# Editing a nanobody against a Streptomyces CdiI immunity protein

A glutamate stands out among the aromatic and aliphatic side chains of a mostly helical site on the target, a CdiI immunity protein domain-containing protein from Streptomyces. The binder was a nanobody. Every structure and effect on binding described here came from computation rather than experiment.

Target sequence: MTAMAVSPATRQLCDAMFPDDEAASVLALLDLYTGAECERVHQAVIRLSGGRLGRLRIWLDEAKRNPETVLWFGESPSDVSQDTHTFGVEFINGFLDRHLDTPAEPTGE

Starting nanobody: QVQLVESGGGLVQPGRSLRLSCAASGYTLSNAYVAWYRQAPGKQRELVASILASGITNYADSVKGRFTISRDNGKNTVYLQMNSLKPEDTAVYYCNVKTNKYWGQGTQVTVSS

Co-folded model of the target and the binder:
Amino acid sequence: MTAMAVSPATRQLCDAMFPDDEAASVLALLDLYTGAECERVHQAVIRLSGGRLGRLRIWLDEAKRNPETVLWFGESPSDVSQDTHTFGVEFINGFLDRHLDTPAEPTGE
Amino acid sequence: QVQLVESGGGLVQPGRSLRLSCAASGYTLSNAYVAWYRQAPGKQRELVASILASGITNYADSVKGRFTISRDNGKNTVYLQMNSLKPEDTAVYYCNVKTNKYWGQGTQVTVSS
């Protein structure tokens, strides 16, 4: 279980984005980040994941290094055009999807 | 205060290479999302390459296989290696950190015979 309970808003977002049989996995992955702005970061990575666990893991790892990046991409900042922000998200997620869809890399220990 | 200084631009012939540098002061690049943008006359600024804190790199389709973004944390610097340059790569190149908050002044790249 997480070190912190997820809020009702975060749980609702998880339920909207992921199938019911992935709920435990999503909660376990969210526990990878317990740092600054935790609830905001959790919600941002859920949005960025588009319901893909592989993306969720990668964005959470990025948040451990720099949560500001994750918040910027996941919260649609008002100081840039929506088209520019959407392109940036798709630029990165397109790369992640190609790597997640590629036959196994040895990332296991 | 945060300052970004781009360098390494110039006038080169098609097919040649340049290495751009983005050196930061007042901001640590080691965990930053850093992006290179370019702007040609009369065009909007476009994203060319980026590097995440995790080291994952991304490229626009027009530069894939020719450009490489990299980071040297010991020098607090990010590079853009540009190989096989084309006239279409002519632009002012900008580095950007903190997701569009801090920009350098840019460095001109001109690819022309």

Numbering is sequential along each chain, not by antibody convention. Each design was made from, and compared with, the best so far, called the working design. Edited residues always belong to the nanobody, and edits were discarded unless described as kept.

## 1. T99→L

In CDR3, T99 rested against the target's W72. Replacing it with leucine was predicted to be neutral. The larger side chain also reached target F73, but that contact brought no evident advantage.

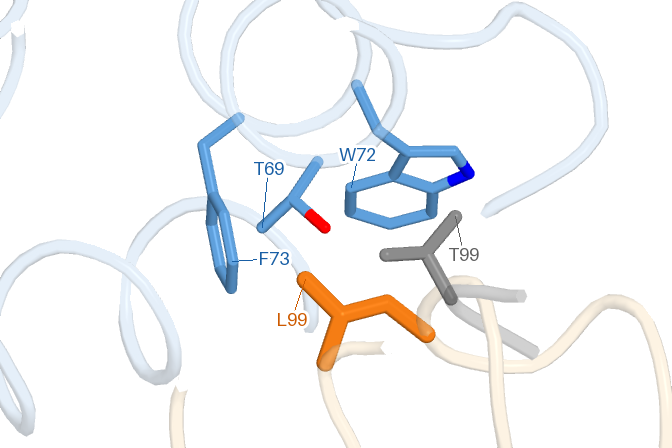
T99→L near target T69, W72 and F73, with the old side chain gray, the new one orange and target residues blue. Throughout, dashed lines are the polar contacts of just the one model drawn; the discussion ignores those that don't recur across predictions.

## 2. Y33→F

Y33 in CDR1 lay against target T69, F73 and I92. Phenylalanine, which lacks only the hydroxyl, ranked worse and gave no reliable binding pose. The hydroxyl may therefore matter, although no hydrogen bond to the target was seen for it.

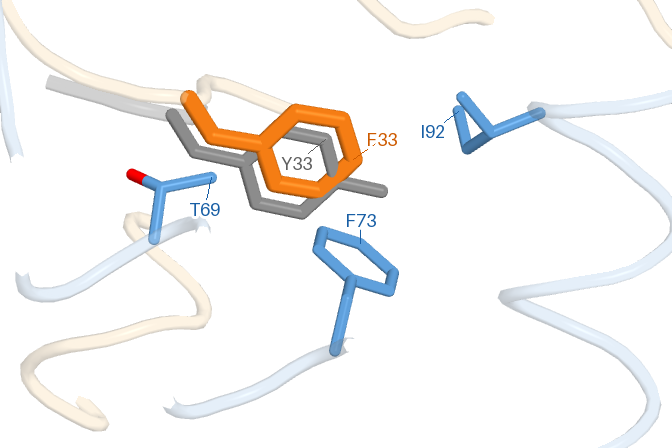
Y33→F beside target T69, F73 and I92.

## 3. N58→H

The polar N58 of CDR2 faced a hydrophobic patch formed by target F91, I92 and F95. Histidine gave a predicted loss, and the nanobody's placement became uncertain. A polar ring may have added bulk without suiting this greasy surface.

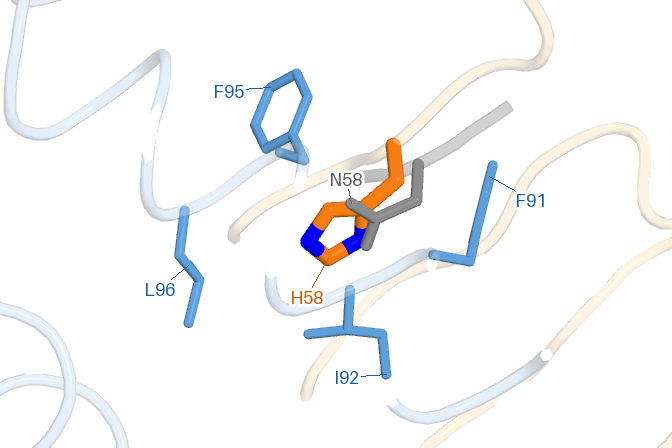
N58→H with target F91, I92, F95 and L96.

## 4. T57→G

T57 in CDR2 only grazed target F95. The glycine design scored above the start and was kept as the working design. G57 remained peripheral, and the nanobody's S54 stopped packing against target R65. Contacts did not explain the gain; glycine may have let the backbone settle more comfortably.

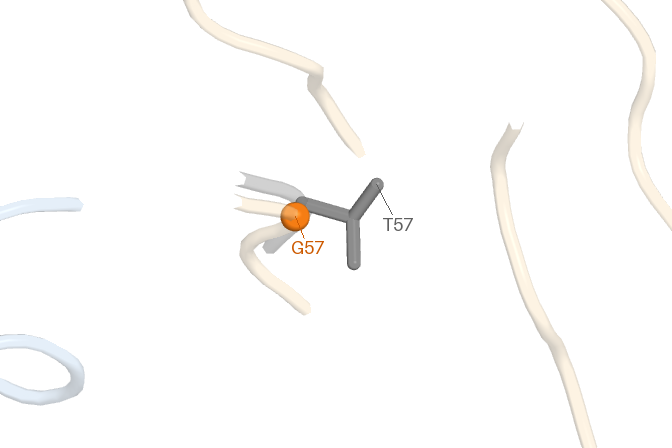
T57→G, with no target residue near enough to draw.

## 5. N31→R

N31 in CDR1 touched target R65 and made a backbone hydrogen bond to target N66. Arginine left the ranking about level. It preserved that bond and added one to the backbone of R65, while the nanobody's N58 lost target I92. These changes may have offset each other.

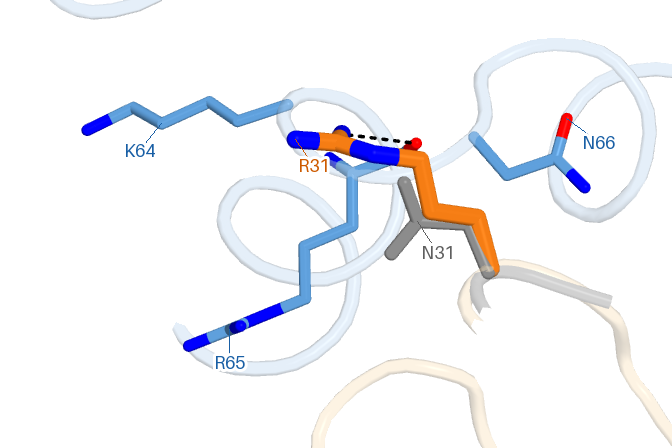
N31→R near target K64, R65 and N66.

## 6. A53→L

A53 in CDR2 sat against target R65, its backbone hydrogen-bonded to target E62. Leucine caused a large predicted loss, with no dependable pose. A backbone bond requires close approach, which the bulkier side chain probably obstructed.

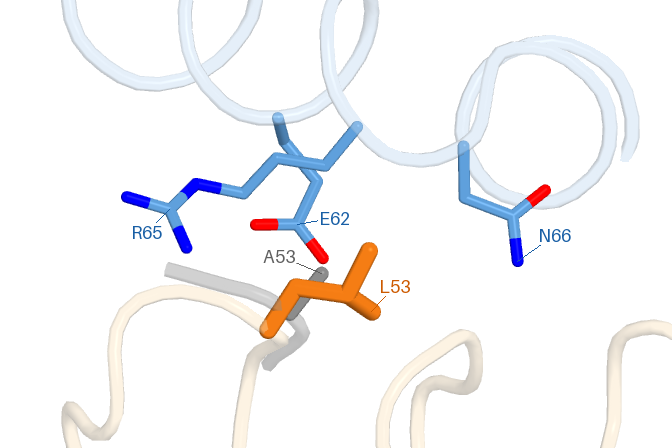
A53→L beside target E62, R65 and N66.

## 7. L52→V

L52 in CDR2 nestled against target E62 and I92. The valine design was expected to be a much weaker binder and could not be placed with confidence. The shorter side chain plausibly left a gap between the proteins.

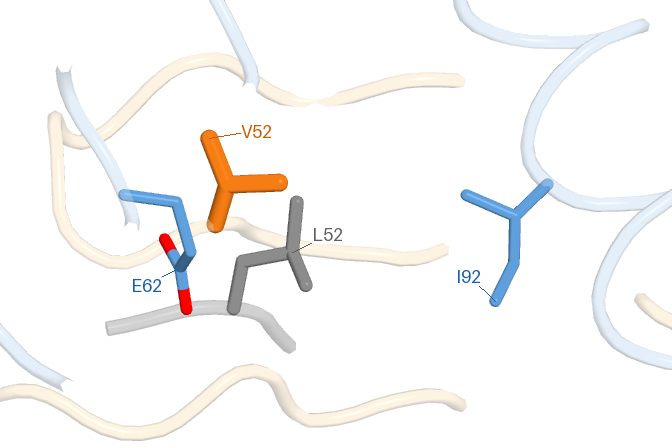
L52→V with target E62 and I92.

## 8. Y33→F and S50→G

Y33 contacted target T69, F73 and I92, while S50 in CDR2 just brushed target F91. Together, the edits were predicted to be deleterious. The pose shifted and F33 missed T69; the nanobody's N58 gained a hydrogen bond to the backbone of F91 but lost I92. The result echoed design 2, though glycine's share was unclear.

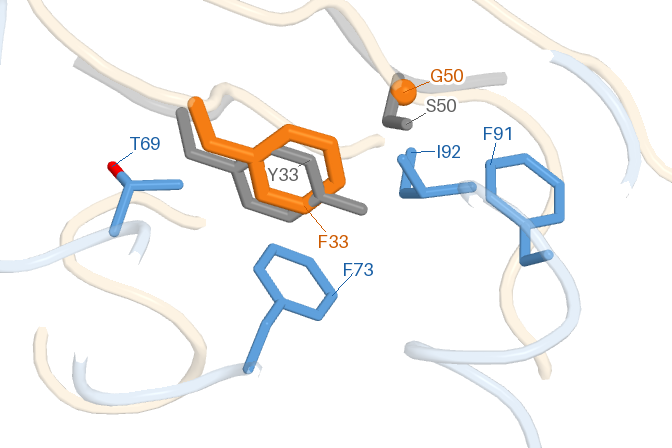
Y33→F and S50→G near target T69, F73, F91 and I92.

## 9. T99→I

T99 still leaned on target W72. Isoleucine produced a predicted gain and joined G57 in the working design. It touched both W72 and F73, a natural setting for a hydrocarbon side chain. Leucine had reached the same rings without benefit, so branching near the backbone may have helped, although leucine was tried before G57 was introduced.

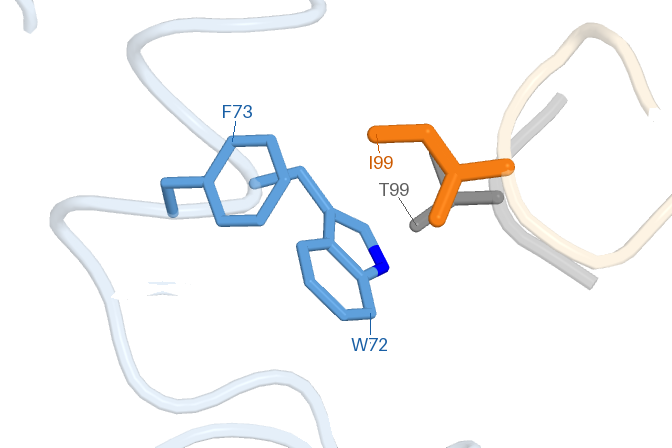
T99→I against target W72 and F73.

## 10. L52→F and G57→S

L52 met target E62 and I92, and G57 lay at the fringe of target F95. The double edit ranked far worse, yielding no trustworthy pose. Serine may have restricted the backbone, but this design could not separate its effect from phenylalanine's.

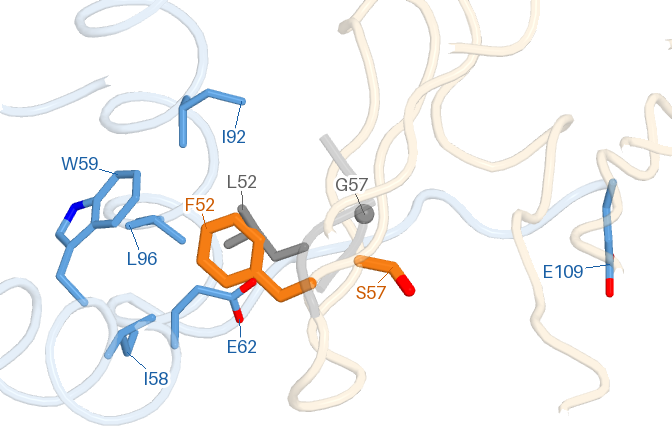
L52→F and G57→S with target I58, W59, E62, I92, L96 and E109.

## 11. L52→R and N58→V

L52 and N58 both bordered hydrophobic target surface, the former at I92 beside E62, the latter at F91 and F95. This pair scored far below the working design, and its pose was unresolved. Burying arginine's charge could have been costly even near a glutamate, but valine may also have contributed.

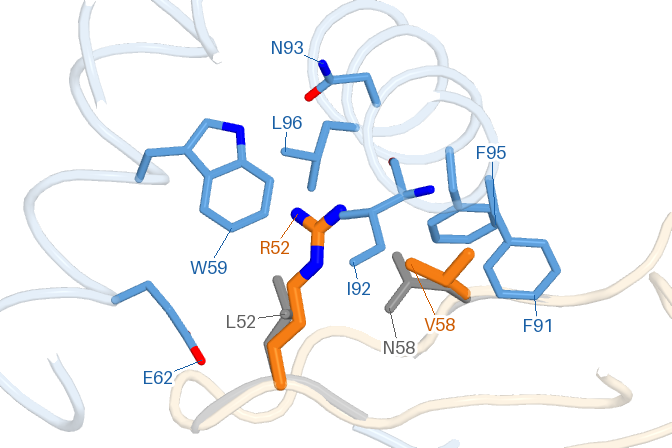
L52→R and N58→V, laid onto the earlier design's pose, near target W59, E62, F91, I92, F95 and L96.

## 12. L52→F and I99→T

L52 packed against target E62 and I92, and I99 against target W72 and F73. The combination was expected to be a weaker binder. F52 extended to target I58 and W59, and T99 still touched both rings. However, the nanobody's S54 lost a hydrogen bond to E62, and its I56 left target L96. Giving up isoleucine plausibly explained some of the loss.

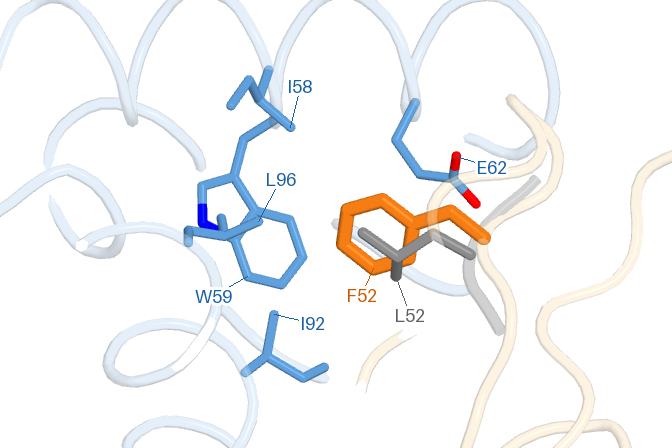
L52→F among target I58, W59, E62, I92 and L96.

## 13. L52→F and N58→F

L52 adjoined target E62 and I92, while N58 still faced the patch around target F91 and F95. Two phenylalanines brought a large predicted gain, and both were kept in the working design.

F52 added target I58 and W59 to leucine's contacts, and F58 covered target F91, I92, F95 and L96. The nanobody's I56 moved from L96 to target I58, and its D61 formed a salt bridge with target R98. Its N31 lost target R65, and S54 retained only its backbone bond to E62. Fuller burial of hydrophobic surface probably outweighed those losses, but neither edit was tried alone, so the credit belongs to the pair.

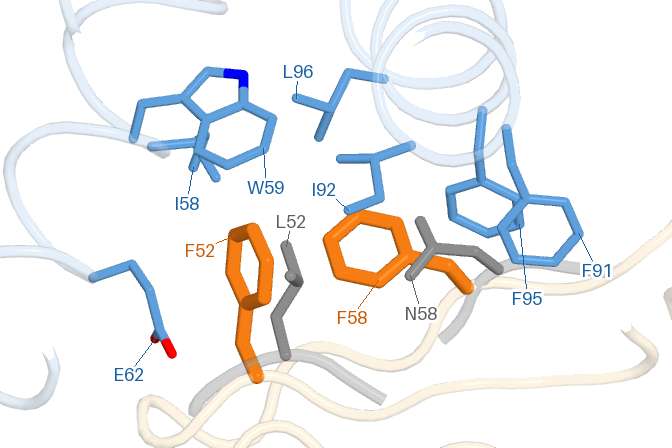
L52→F and N58→F against target I58, W59, E62, F91, I92, F95 and L96.

## 14. S54→D

S54 in CDR2 made a backbone hydrogen bond to target E62. Aspartate was predicted to be strongly deleterious, and no convincing pose emerged. Its negative charge was probably repelled by E62 and the nearby target D61.

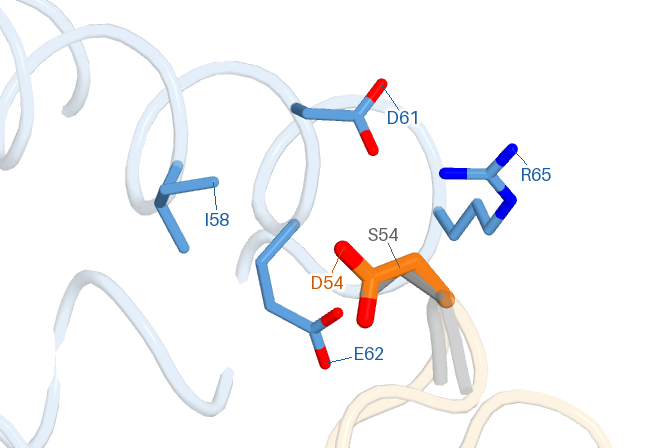
S54→D, laid onto the earlier design's pose, near target I58, D61, E62 and R65.

## 15. G57→W

G57 had only marginal contact with target F95. Tryptophan ranked far worse and left the pose in doubt. Since threonine and the serine-containing design had also scored below glycine, this position probably needed backbone freedom or room.

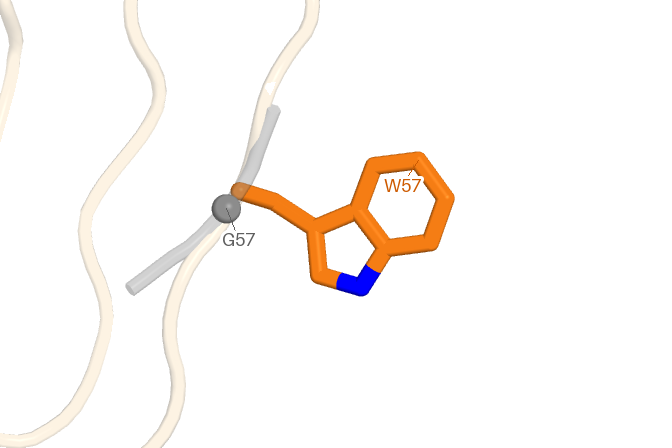
G57→W, with no target residue close enough to appear.

## 16. Y33→L

Y33 spanned target T69, F73 and I92. With leucine, the design was expected to be a far weaker binder. L33 fell short of I92, the nanobody's N31 lost its bond to target N66, and framework L47 lost target F87. Tyrosine's full length seemed to help seat the wider interface.

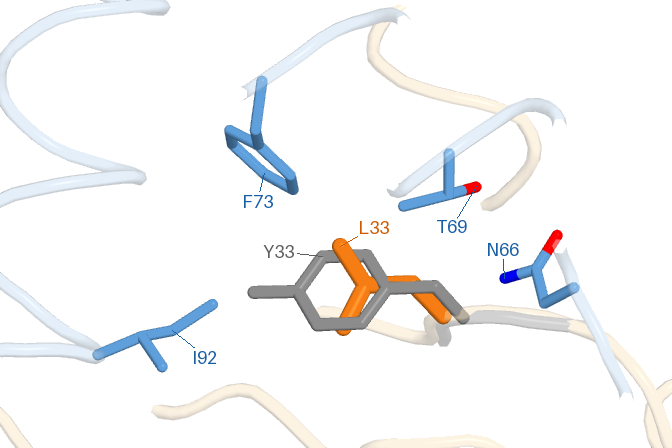
Y33→L near target N66, T69, F73 and I92.

## 17. N31→R

N31 now contacted the target through its backbone hydrogen bond to N66. Arginine was again predicted to be neutral. It gave up that bond but lay against target R65 and hydrogen-bonded to its backbone, apparently an even exchange.

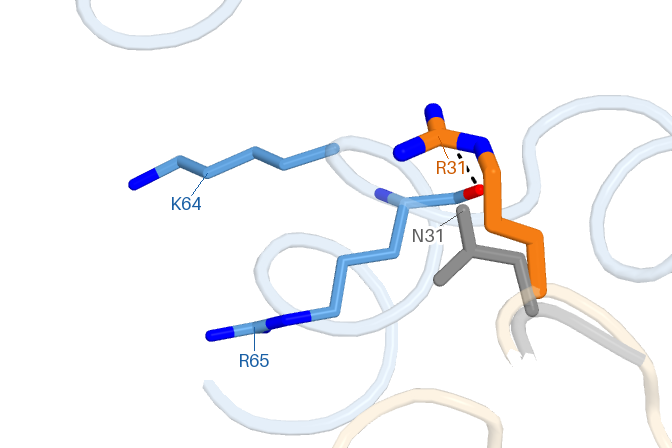
N31→R beside target K64 and R65.

## What this target wants from a binder

Design 13 was the best overall, carrying L52→F, T57→G, N58→F and T99→I. It ranked far better than the start, with a confidently predicted interface.

Final nanobody: QVQLVESGGGLVQPGRSLRLSCAASGYTLSNAYVAWYRQAPGKQRELVASIFASGIGFYADSVKGRFTISRDNGKNTVYLQMNSLKPEDTAVYYCNVKINKYWGQGTQVTVSS

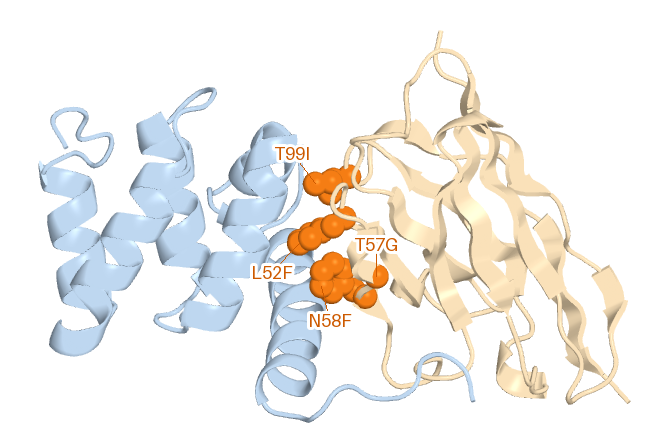
The final complex, with the target pale blue, the nanobody pale orange and side chains that differ from the start as orange spheres.

The predictions favor broad hydrophobic coverage by CDR2. Paired phenylalanines at nanobody positions 52 and 58 covered the target from I58 and W59 across I92 to F91, F95 and L96. Tyrosine was preferred at 33, against target T69, F73 and I92, and isoleucine at 99, against target W72 and F73.

Around these contacts, the predictions favor glycine at 57 and small, uncharged residues at 53 and 54, whose backbones bonded to target E62. Position 31 tolerated asparagine or arginine. Nanobody D61 and K98 formed salt bridges with target R98 and E68, respectively, but their value was untested.

The predictions argue against shortening 52, trimming Y33, adding bulk at 53 or 57, placing histidine at 58, or bringing a negative charge close to target E62.